# Designing a minibinder for an Actinomycetes ACT domain-containing protein

Target sequence: MSYLLRVILPDHPGSLGLVATAIGSAGGDIISVDIVDKADNHAVDDIVIDIGPGKLPDEIMSAAQSIDGVQVESIRPFDGALATHRELALIEAMSADPLGAGQLLLDDIPWLFRSGWGVLVDHEGEVLLRSKGAPDAGKVAPWAQLERARLIEPSRDPVPETWTTLDTSLMGAPAGEFFCVVAGRPGGPDFRPSEIARLAHIVGIARTIFLRFEETREK

Starting binder: SREEAVLSLLREALSDADLARFILYFLRGSSEGREFYERAESGEASEEDVREFVSKNASKIFRFLQAAR

Co-folded model of the target and the binder:
């Protein structure tokens, strides 16, 4: 069973190594590590681990937190595939299939953002495309138009109730004036500004590819 | 030149030339878009009418473009 740990650790040499050793000694097999954020004295890392049968994620979490200065911010199930250069491969795949770019993006959102799912919605709230794992929205309520990529807060933004279960954190990015990509992360934590900026960027790339596939055929 | 007049209206209303071209494609090629195309061609559609049509029909436009492939 694979899990995603988000850890906050001191930003100095050896800190990640100590965490990795603790995880390994507790029976966690580290699949990948990604730096989410870095400040002068702290780093935030996402660590994907595989836990053998009969092991509990709490044991891994306790082991990592035993390291001085280390806090595990969250741990959640994660069904990510091993991939290097995944973002580049996605852009290449979209370029080869421009009309499918939206679906390709949505299916990669869980890996790209260490999240659970993605959807494409129109301006009036109709769900046009869904990733694997996206909740069934039923009838989608109207929602606030996004002028920029940001967190989506159910207290201010009308969203289907099924998007808010499991303490799901939400972000969205406009795909032009009439569409929005929404990413959901069941169990949190909230998306950081760097993650939101990445969503805006890749959504823009996908939209540009989609709209320009017919450039030569419009002549 | 009638087609160019409609495209000019779309470009003014949408401020996105790539989107405007795809909307023109939908307007010419779908039963849902044909009536609006004729209104736009005859000068009976404003920029506000364009934005309303695209907003109301965004999902149909998207699916039309995907089905054309």
């Amino acid at each position: 069973m694979s899990y995603l740990l988000r850890v906050i650790l001191p930003d100095h040499p050896g800190s990640l190594g100590l965490v990795a050793t603790a995880i390994g000694s507790a029976g966690g097999d580290i699949i990948s590590v990604d730096i989410v954020d870095k400040a002068d004295n702290h780093a935030v890392d996402d660590i994907v681990i595989d836990i053998g049968p009969g092991k509990l994620p709490d044991e891994i979490m306790s082991a990592a937190q035993s390291i001085d200065g280390v806090q595990v911010e969250s741990i959640r199930p994660f069904d990510g595939a091993l991939a290097t250069h995944r973002e580049l491969a996605l852009i290449e795949a979209m370029s080869a299939d421009p009309l499918g770019a939206g679906q390709l993006l949505l299916d990669d959102i869980p890996w790209l953002f260490r999240s659970g799912w993605g959807v494409l919605v129109d301006h009036e709230g109709e769900v046009l495309l869904r990733s694997k794992g996206a909740p069934d929205a039923g009838k989608v309520a109207p929602w606030a138009q996004l002028e920029r990529a940001r967190l989506i807060e159910p207290s201010r933004d009308p969203v289907p109730e099924t998007w808010t279960t499991l303490d799901t954190s939400l972000m969205g990015a406009p795909a032009g004036e009439f569409f929005c990509v929404v990413a959901g992360r069941p169990g949190g934590p909230d998306f950081r500004p760097s993650e939101i900026a990445r969503l805006a960027h890749i959504v823009g790339i996908a939209r540009t590819i989609f709209l320009r596939f017919e450039e030569t055929r419009e002549k | 030149s009638r087609e160019e007049a409609v495209l000019s209206l779309l470009r003014e209303a949408l401020s996105d030339a790539d989107l405007a071209r795809f909307i023109l494609y939908f307007l010419r090629g779908s039963s849902e878009g044909r009536e609006f195309y004729e209104r736009a061609e005859s000068g009976e559609a404003s920029e506000e009418d364009v934005r309303e049509f695209v907003s109301k029909n965004a999902s149909k436009i998207f699916r039309f473009l995907q089905a054309a492939r």

Every structure and effect here is computed, and none has been confirmed by experiment.

## 1. Positions 21 and 59

Problem: This variant swaps the binder's arginine 21 to tyrosine and serine 59 to lysine. Arg21 has no lasting contact, while Ser59 hydrogen-bonds to target Glu126 and touches Leu128. Do predictions support keeping these swaps?

Solution: No, predicted binding declines, and the starting design remains the current lead. The variant cannot be placed reliably, so neither swap can be singled out.

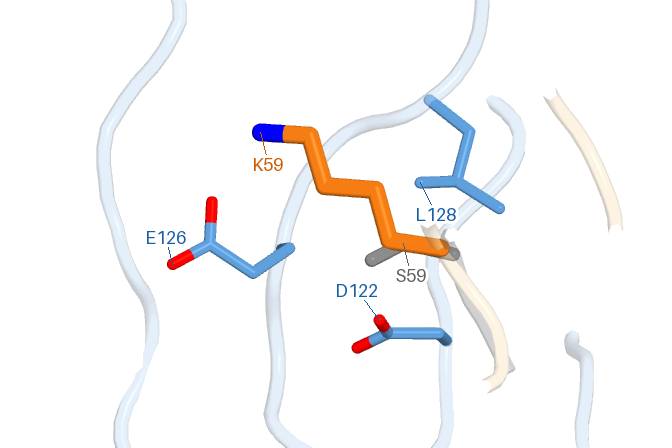
Serine 59 to lysine near target Asp122, Glu126 and Leu128, with the old side chain gray, the new one orange and target residues blue. The close-ups each come from a single predicted structure, whose polar contacts are dashed; only those that persist from model to model count as bonds in the text.

## 2. Positions 22 and 63

Problem: Phe22 rests against target Leu211, and Arg63 forms a salt bridge with target Glu126. With phenylalanine 22 to valine and arginine 63 to aspartate, is modelled binding weaker or stronger?

Solution: Much weaker, most likely, so both are dropped. No dependable pose emerges. Aspartate may repel Glu126, though its effect is not separated from valine's.

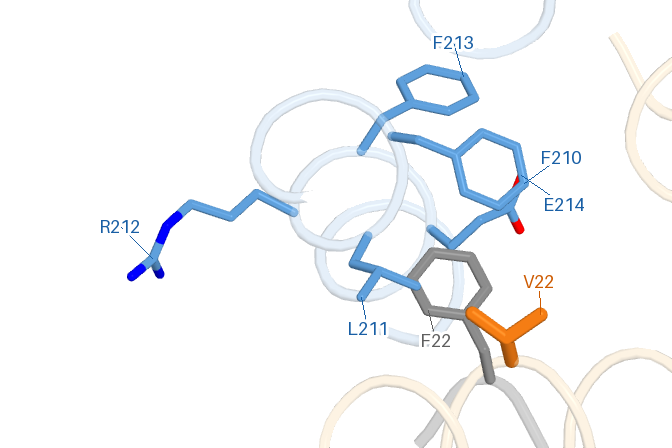
Phenylalanine 22 to valine near target Phe210, Leu211 and Phe213.

## 3. Positions 16 and 28

Problem: Asp16, in a binder loop, pairs with target Arg207, while Arg28 has no regular partner. Do aspartate 16 to glutamate and arginine 28 to tyrosine send predicted binding up, down or leave it flat?

Solution: Far down, and the current lead stays. The binding position becomes uncertain. Glutamate keeps the charge, so its extra length may matter, or tyrosine may be responsible.

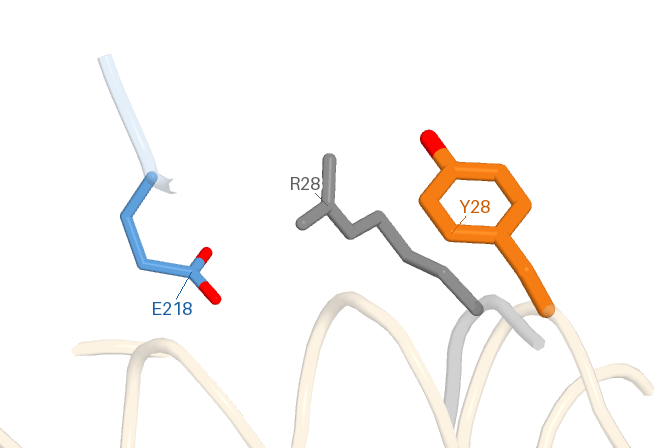
Arginine 28 to tyrosine, overlaid on the earlier pose, with target Glu218.

## 4. Positions 14 and 69

Problem: Binder Leu14 lies against target Phe178, and Arg69 against target Leu99. Are leucine 14 to serine and arginine 69 to phenylalanine favourable or unfavourable for computed binding?

Solution: Strongly unfavourable in the prediction, and neither is kept. Without a trustworthy pose, one can only suspect that small, polar serine covers Phe178 poorly, or that the terminal charge is missed.

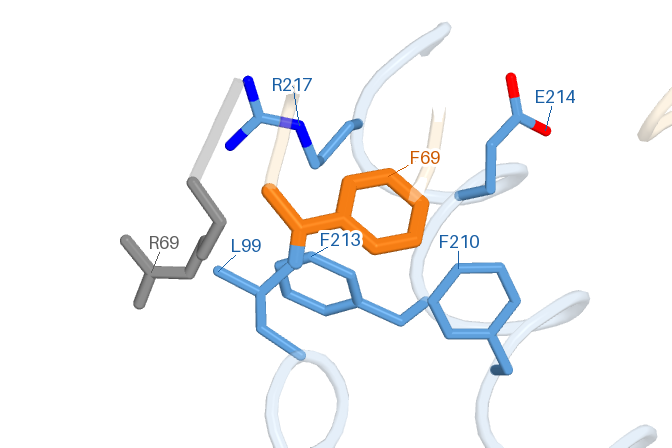
Arginine 69 to phenylalanine near target Leu99, Phe210 and Phe213.

## 5. Positions 66 and 69

Problem: Binder Gln66 grazes target Leu99, Leu129 and Phe210, and Arg69 also meets Leu99. Would glutamine 66 to phenylalanine and arginine 69 to lysine be worth adopting?

Solution: No, expected binding falls, so they are set aside. Adding a ring near hydrophobic residues while conserving charge sounds reasonable, but no reliable arrangement appears to explain the decline.

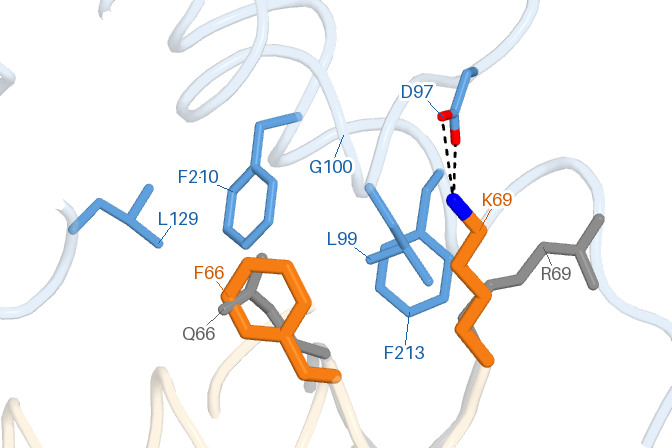
Glutamine 66 to phenylalanine and arginine 69 to lysine near target Asp97, Leu99 and Phe210.

## 6. Positions 16 and 56

Problem: Binder Asp16 bridges to target Arg207, and Lys56 just brushes target Glu124. Would aspartate 16 to threonine with lysine 56 to glutamate bind more weakly or more strongly?

Solution: Far more weakly, by prediction, leaving the current lead unchanged. The pose is unresolved, but either swap could hurt: threonine cannot form a salt bridge, and glutamate may repel Glu124.

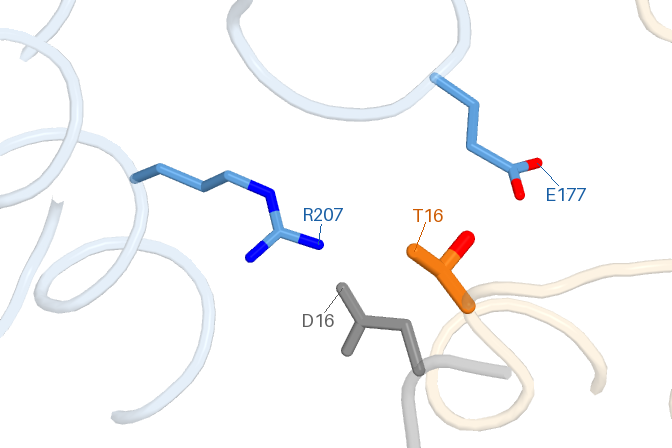
Aspartate 16 to threonine near target Glu177 and Arg207.

## 7. Position 62

Problem: Phe62, on the binder's fourth helix, nestles among target Leu120, Leu128, Leu129, Phe179 and Phe210. Up, down or flat: where does phenylalanine 62 to leucine take modelled binding?

Solution: Sharply down, and Phe62 stays. This swap alone leaves no convincing pose. Leucine is also hydrophobic, which suggests the pocket needs the ring's size and flat shape.

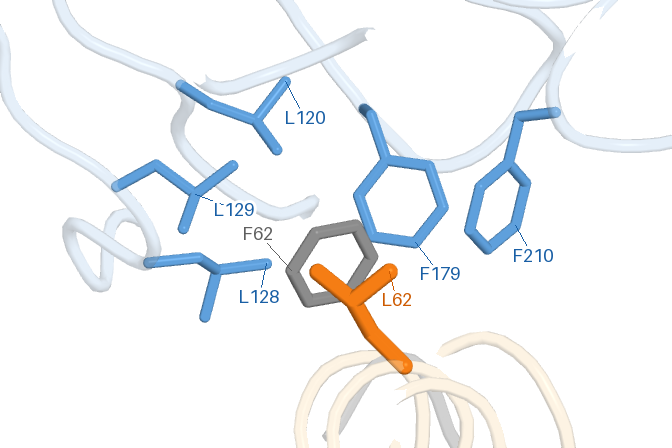
Phenylalanine 62 to leucine amid target Leu120, Leu128, Leu129, Phe179 and Phe210.

## 8. Positions 62 and 63

Problem: Binder Phe62 fills that pocket while Arg63 pairs with target Glu126. Are phenylalanine 62 to glutamate and arginine 63 to tyrosine favourable for predicted binding?

Solution: They are predicted to be very unfavourable and are discarded. No credible complex results. Burying a charge among nonpolar residues is probably costly, and tyrosine also forfeits the salt bridge.

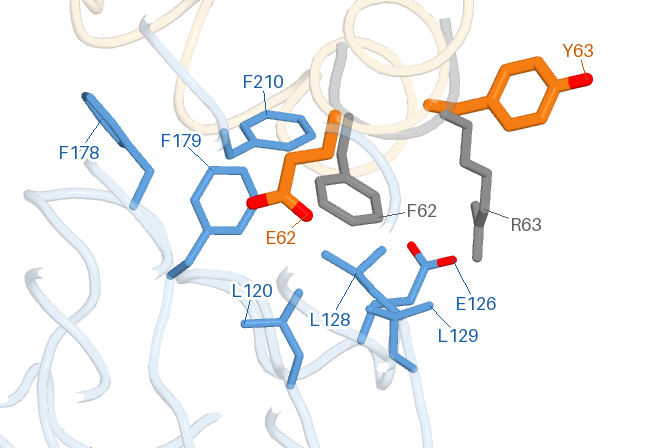
Phenylalanine 62 to glutamate and arginine 63 to tyrosine, overlaid on the earlier pose, near target Glu126, Leu128 and Phe179.

## 9. Position 15

Problem: Ser15 sits in the binder loop beside Asp16 and makes no sustained target contact. Is serine 15 to glycine worth keeping?

Solution: Yes, predicted binding improves, making this the current lead. Gly15 has no steady partner either, but binder Leu19 now reaches target Leu211, and Tyr25 reaches Phe213 and Glu214, while Leu65 leaves Phe210. Glycine's backbone freedom may let the second helix settle differently.

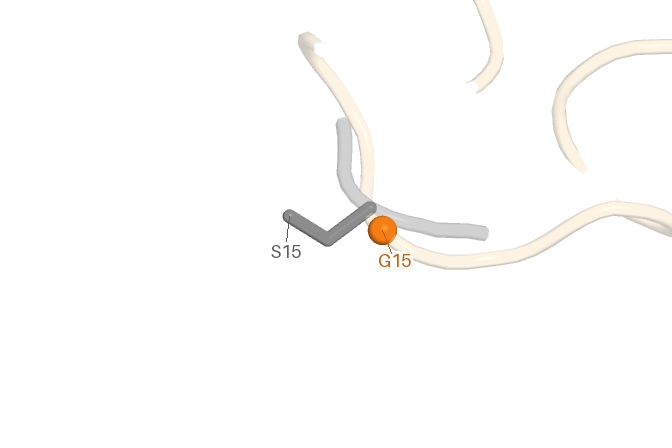
Serine 15 to glycine, with no target residue close enough to draw.

## 10. Positions 62 and 69

Problem: Binder Phe62 occupies its pocket, and Arg69 now bridges to target Asp97 and touches Leu99 and Gly100. Do phenylalanine 62 to tryptophan and arginine 69 to glutamate weaken or strengthen computed binding?

Solution: They most likely weaken it greatly, and neither carries forward. The placement is unreliable. Tryptophan may overfill the pocket, glutamate may repel Asp97, or both.

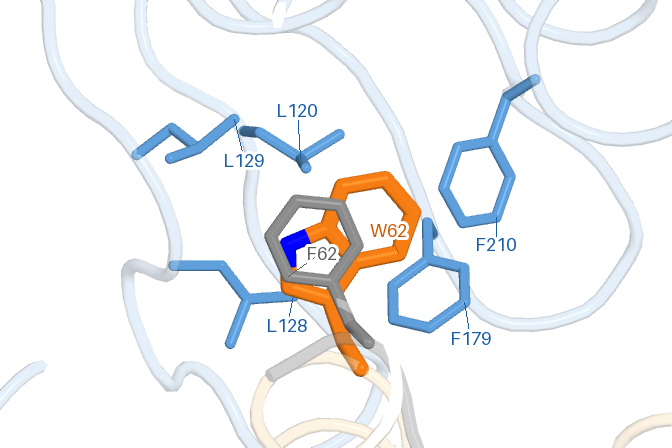
Phenylalanine 62 to tryptophan amid target Leu120, Leu128, Leu129, Phe179 and Phe210.

## 11. Positions 22 and 58

Problem: Binder Phe22 now contacts target Phe210, Leu211 and Phe213, and Ala58 contacts Phe179. With phenylalanine 22 to leucine and alanine 58 to serine, is predicted binding up, down or flat?

Solution: Up, and both join the current lead. Leu22 retains Leu211 and Phe213, while Ser58 keeps Phe179 and hydrogen-bonds to target Asp122. Binder Leu65 regains Phe210, though Leu19 and Tyr25 lose their recently gained contacts. The new hydroxyl plausibly helps, but neither swap is tested alone.

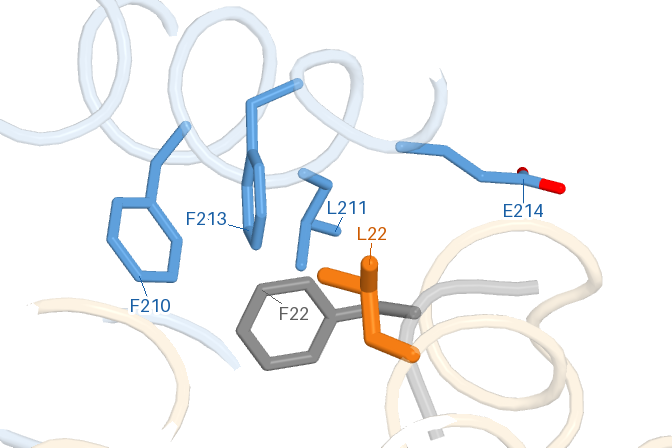
Phenylalanine 22 to leucine near target Phe210, Leu211 and Phe213.

## 12. Positions 25 and 59

Problem: Binder Tyr25 now lacks a stable partner, and Ser59 hydrogen-bonds to target Glu126. Are tyrosine 25 to arginine and serine 59 to alanine favourable or unfavourable?

Solution: Favourable for modelled binding, so the current lead takes both. Arg25 lies against target Phe213 and forms a salt bridge with Glu214. Ala59 only skims Asp122, Glu126 and Leu128. The new charge pair may outweigh the lost hydrogen bond, and alanine suits a helix.

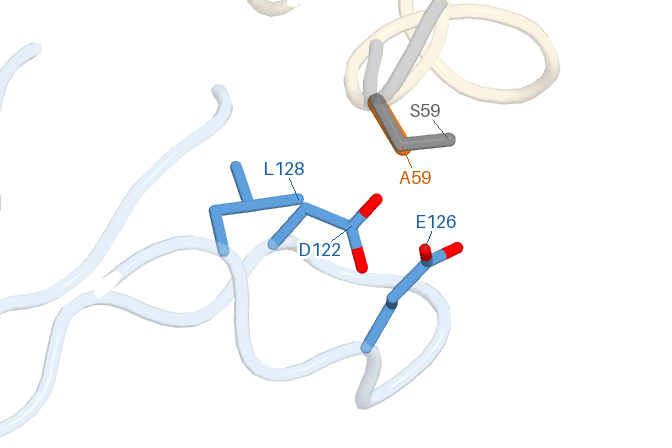
Serine 59 to alanine near target Asp122, Glu126 and Leu128.

## 13. Positions 16 and 58

Problem: Binder Asp16 pairs with target Arg207, while Ser58 bonds to Asp122 and touches Phe179. Should aspartate 16 to tyrosine and serine 58 to proline be adopted?

Solution: No, expected binding drops steeply, and no firm pose is found. Both polar links are removed, and proline probably distorts the fourth helix.

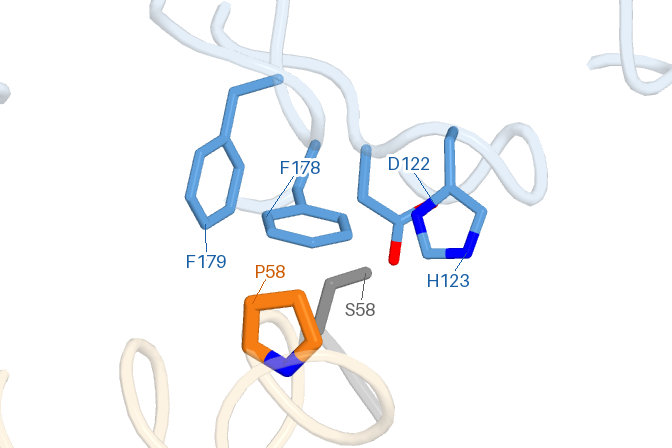
Serine 58 to proline near target Asp122, His123, Phe178 and Phe179.

## 14. Positions 16 and 65

Problem: Binder Asp16 still pairs with target Arg207, and Leu65 leans on Phe210. Would aspartate 16 to methionine with leucine 65 to lysine bind more weakly or more strongly?

Solution: More weakly, the prediction suggests, so the current lead stands. Met16 touches target Leu211. Lys65 lies along Leu99, Phe210 and Leu211 and hydrogen-bonds to Arg212's backbone. Despite these and other new contacts, salt bridges to target Arg207 and Arg212 vanish, as does some packing by binder Leu19 and Leu22, which may explain the decline.

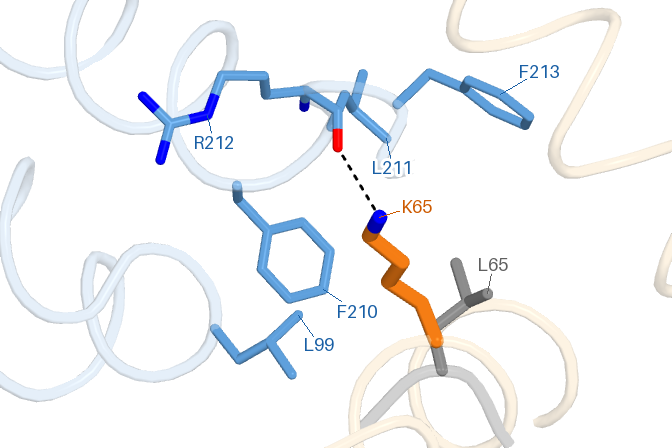
Leucine 65 to lysine near target Leu99, Phe210, Leu211 and Arg212.

## 15. Positions 66 and 69

Problem: Binder Gln66 hydrogen-bonds to target Leu99's backbone, while Arg69 touches Leu99 and bridges to Asp97. Do glutamine 66 to valine and arginine 69 to glutamine move computed binding up, down or neither?

Solution: Predicted binding is roughly flat, and the swaps are not kept. Val66 meets target Phe210 and Gln69 stays against Leu99. The added packing may offset the lost polar links.

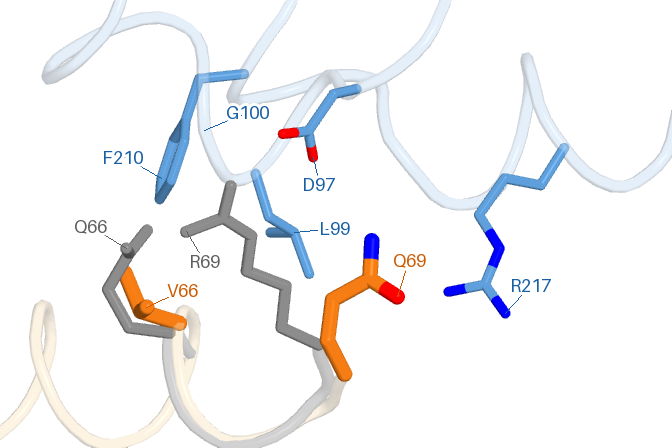
Glutamine 66 to valine and arginine 69 to glutamine near target Asp97, Leu99 and Phe210.

## 16. Position 14

Problem: Leu14, on the binder's first helix, presses against target Phe178. Is leucine 14 to tyrosine favourable or unfavourable?

Solution: Unfavourable for predicted binding, so leucine remains. Tyr14 still touches Phe178, but binder Leu19 and Ser55 no longer do. The larger ring may disturb its neighbours' fit, and new contacts from binder Leu22, Ser55 and Ser58 apparently do not compensate.

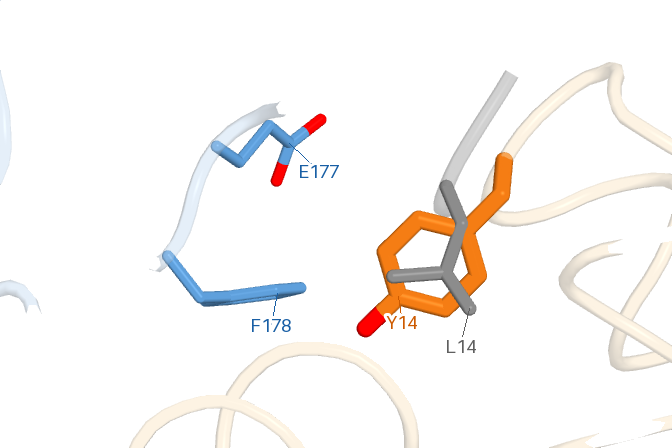
Leucine 14 to tyrosine near target Glu177 and Phe178.

## 17. Positions 22 and 65

Problem: Binder Leu22 touches target Leu211 and Phe213, and Leu65 touches Phe210. Are leucine 22 to valine and leucine 65 to phenylalanine worth keeping?

Solution: Yes, modelled binding improves, and both carry forward. Val22 keeps only Leu211, while Phe65 spans target Leu99, Phe210 and Phe213. Binder Arg25 leaves Phe213, and Arg69 gains Gly100. The ring may fill space that valine frees. Valine's acceptance here hints that Asp63 was the trouble in variant 2, although the surroundings differ.

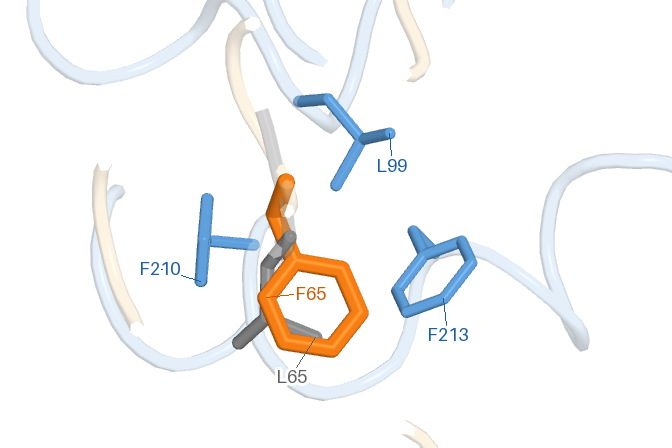
Leucine 65 to phenylalanine near target Leu99, Phe210 and Phe213.

## What this target wants from a binder

The best design carries Gly15, Val22, Arg25, Ser58, Ala59 and Phe65. It has a confidently modelled interface and is predicted to bind far better than the start.

Final binder: SREEAVLSLLREALGDADLARVILRFLRGSSEGREFYERAESGEASEEDVREFVSKNSAKIFRFFQAAR

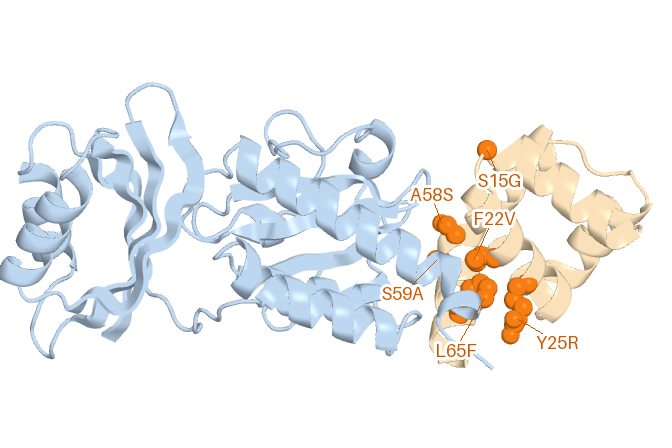
The whole final complex, with the target pale blue, the binder pale orange and changed side chains as orange spheres.

The predictions favor a hydrophobic centre. Binder Phe62 fills the pocket of target Leu120, Leu128, Leu129, Phe179 and Phe210, with Phe65 covering Leu99, Phe210 and Phe213 alongside. Aliphatic binder residues Leu14, Leu19 and Val54 surround target Phe178, and Val22 meets Leu211. Small binder residues suit the remaining changed sites: glycine at 15, alanine at 59, and serine at 58 to reach target Asp122.

Around this centre, the predictions favor complementary charges. Binder Asp16 and Asp18 face target Arg207 and Arg212, while binder arginines 25, 51, 63 and 69 face Glu214, Glu177, Glu126 and Asp97, though Arg69 appears replaceable when position 66 also changes.

The clearest swaps to avoid are leucine at binder position 62 and tyrosine at 14, each predicted to weaken binding alone. Paired swaps also caution against replacing Asp16, putting acids opposite the target's acids, and introducing proline into the fourth helix.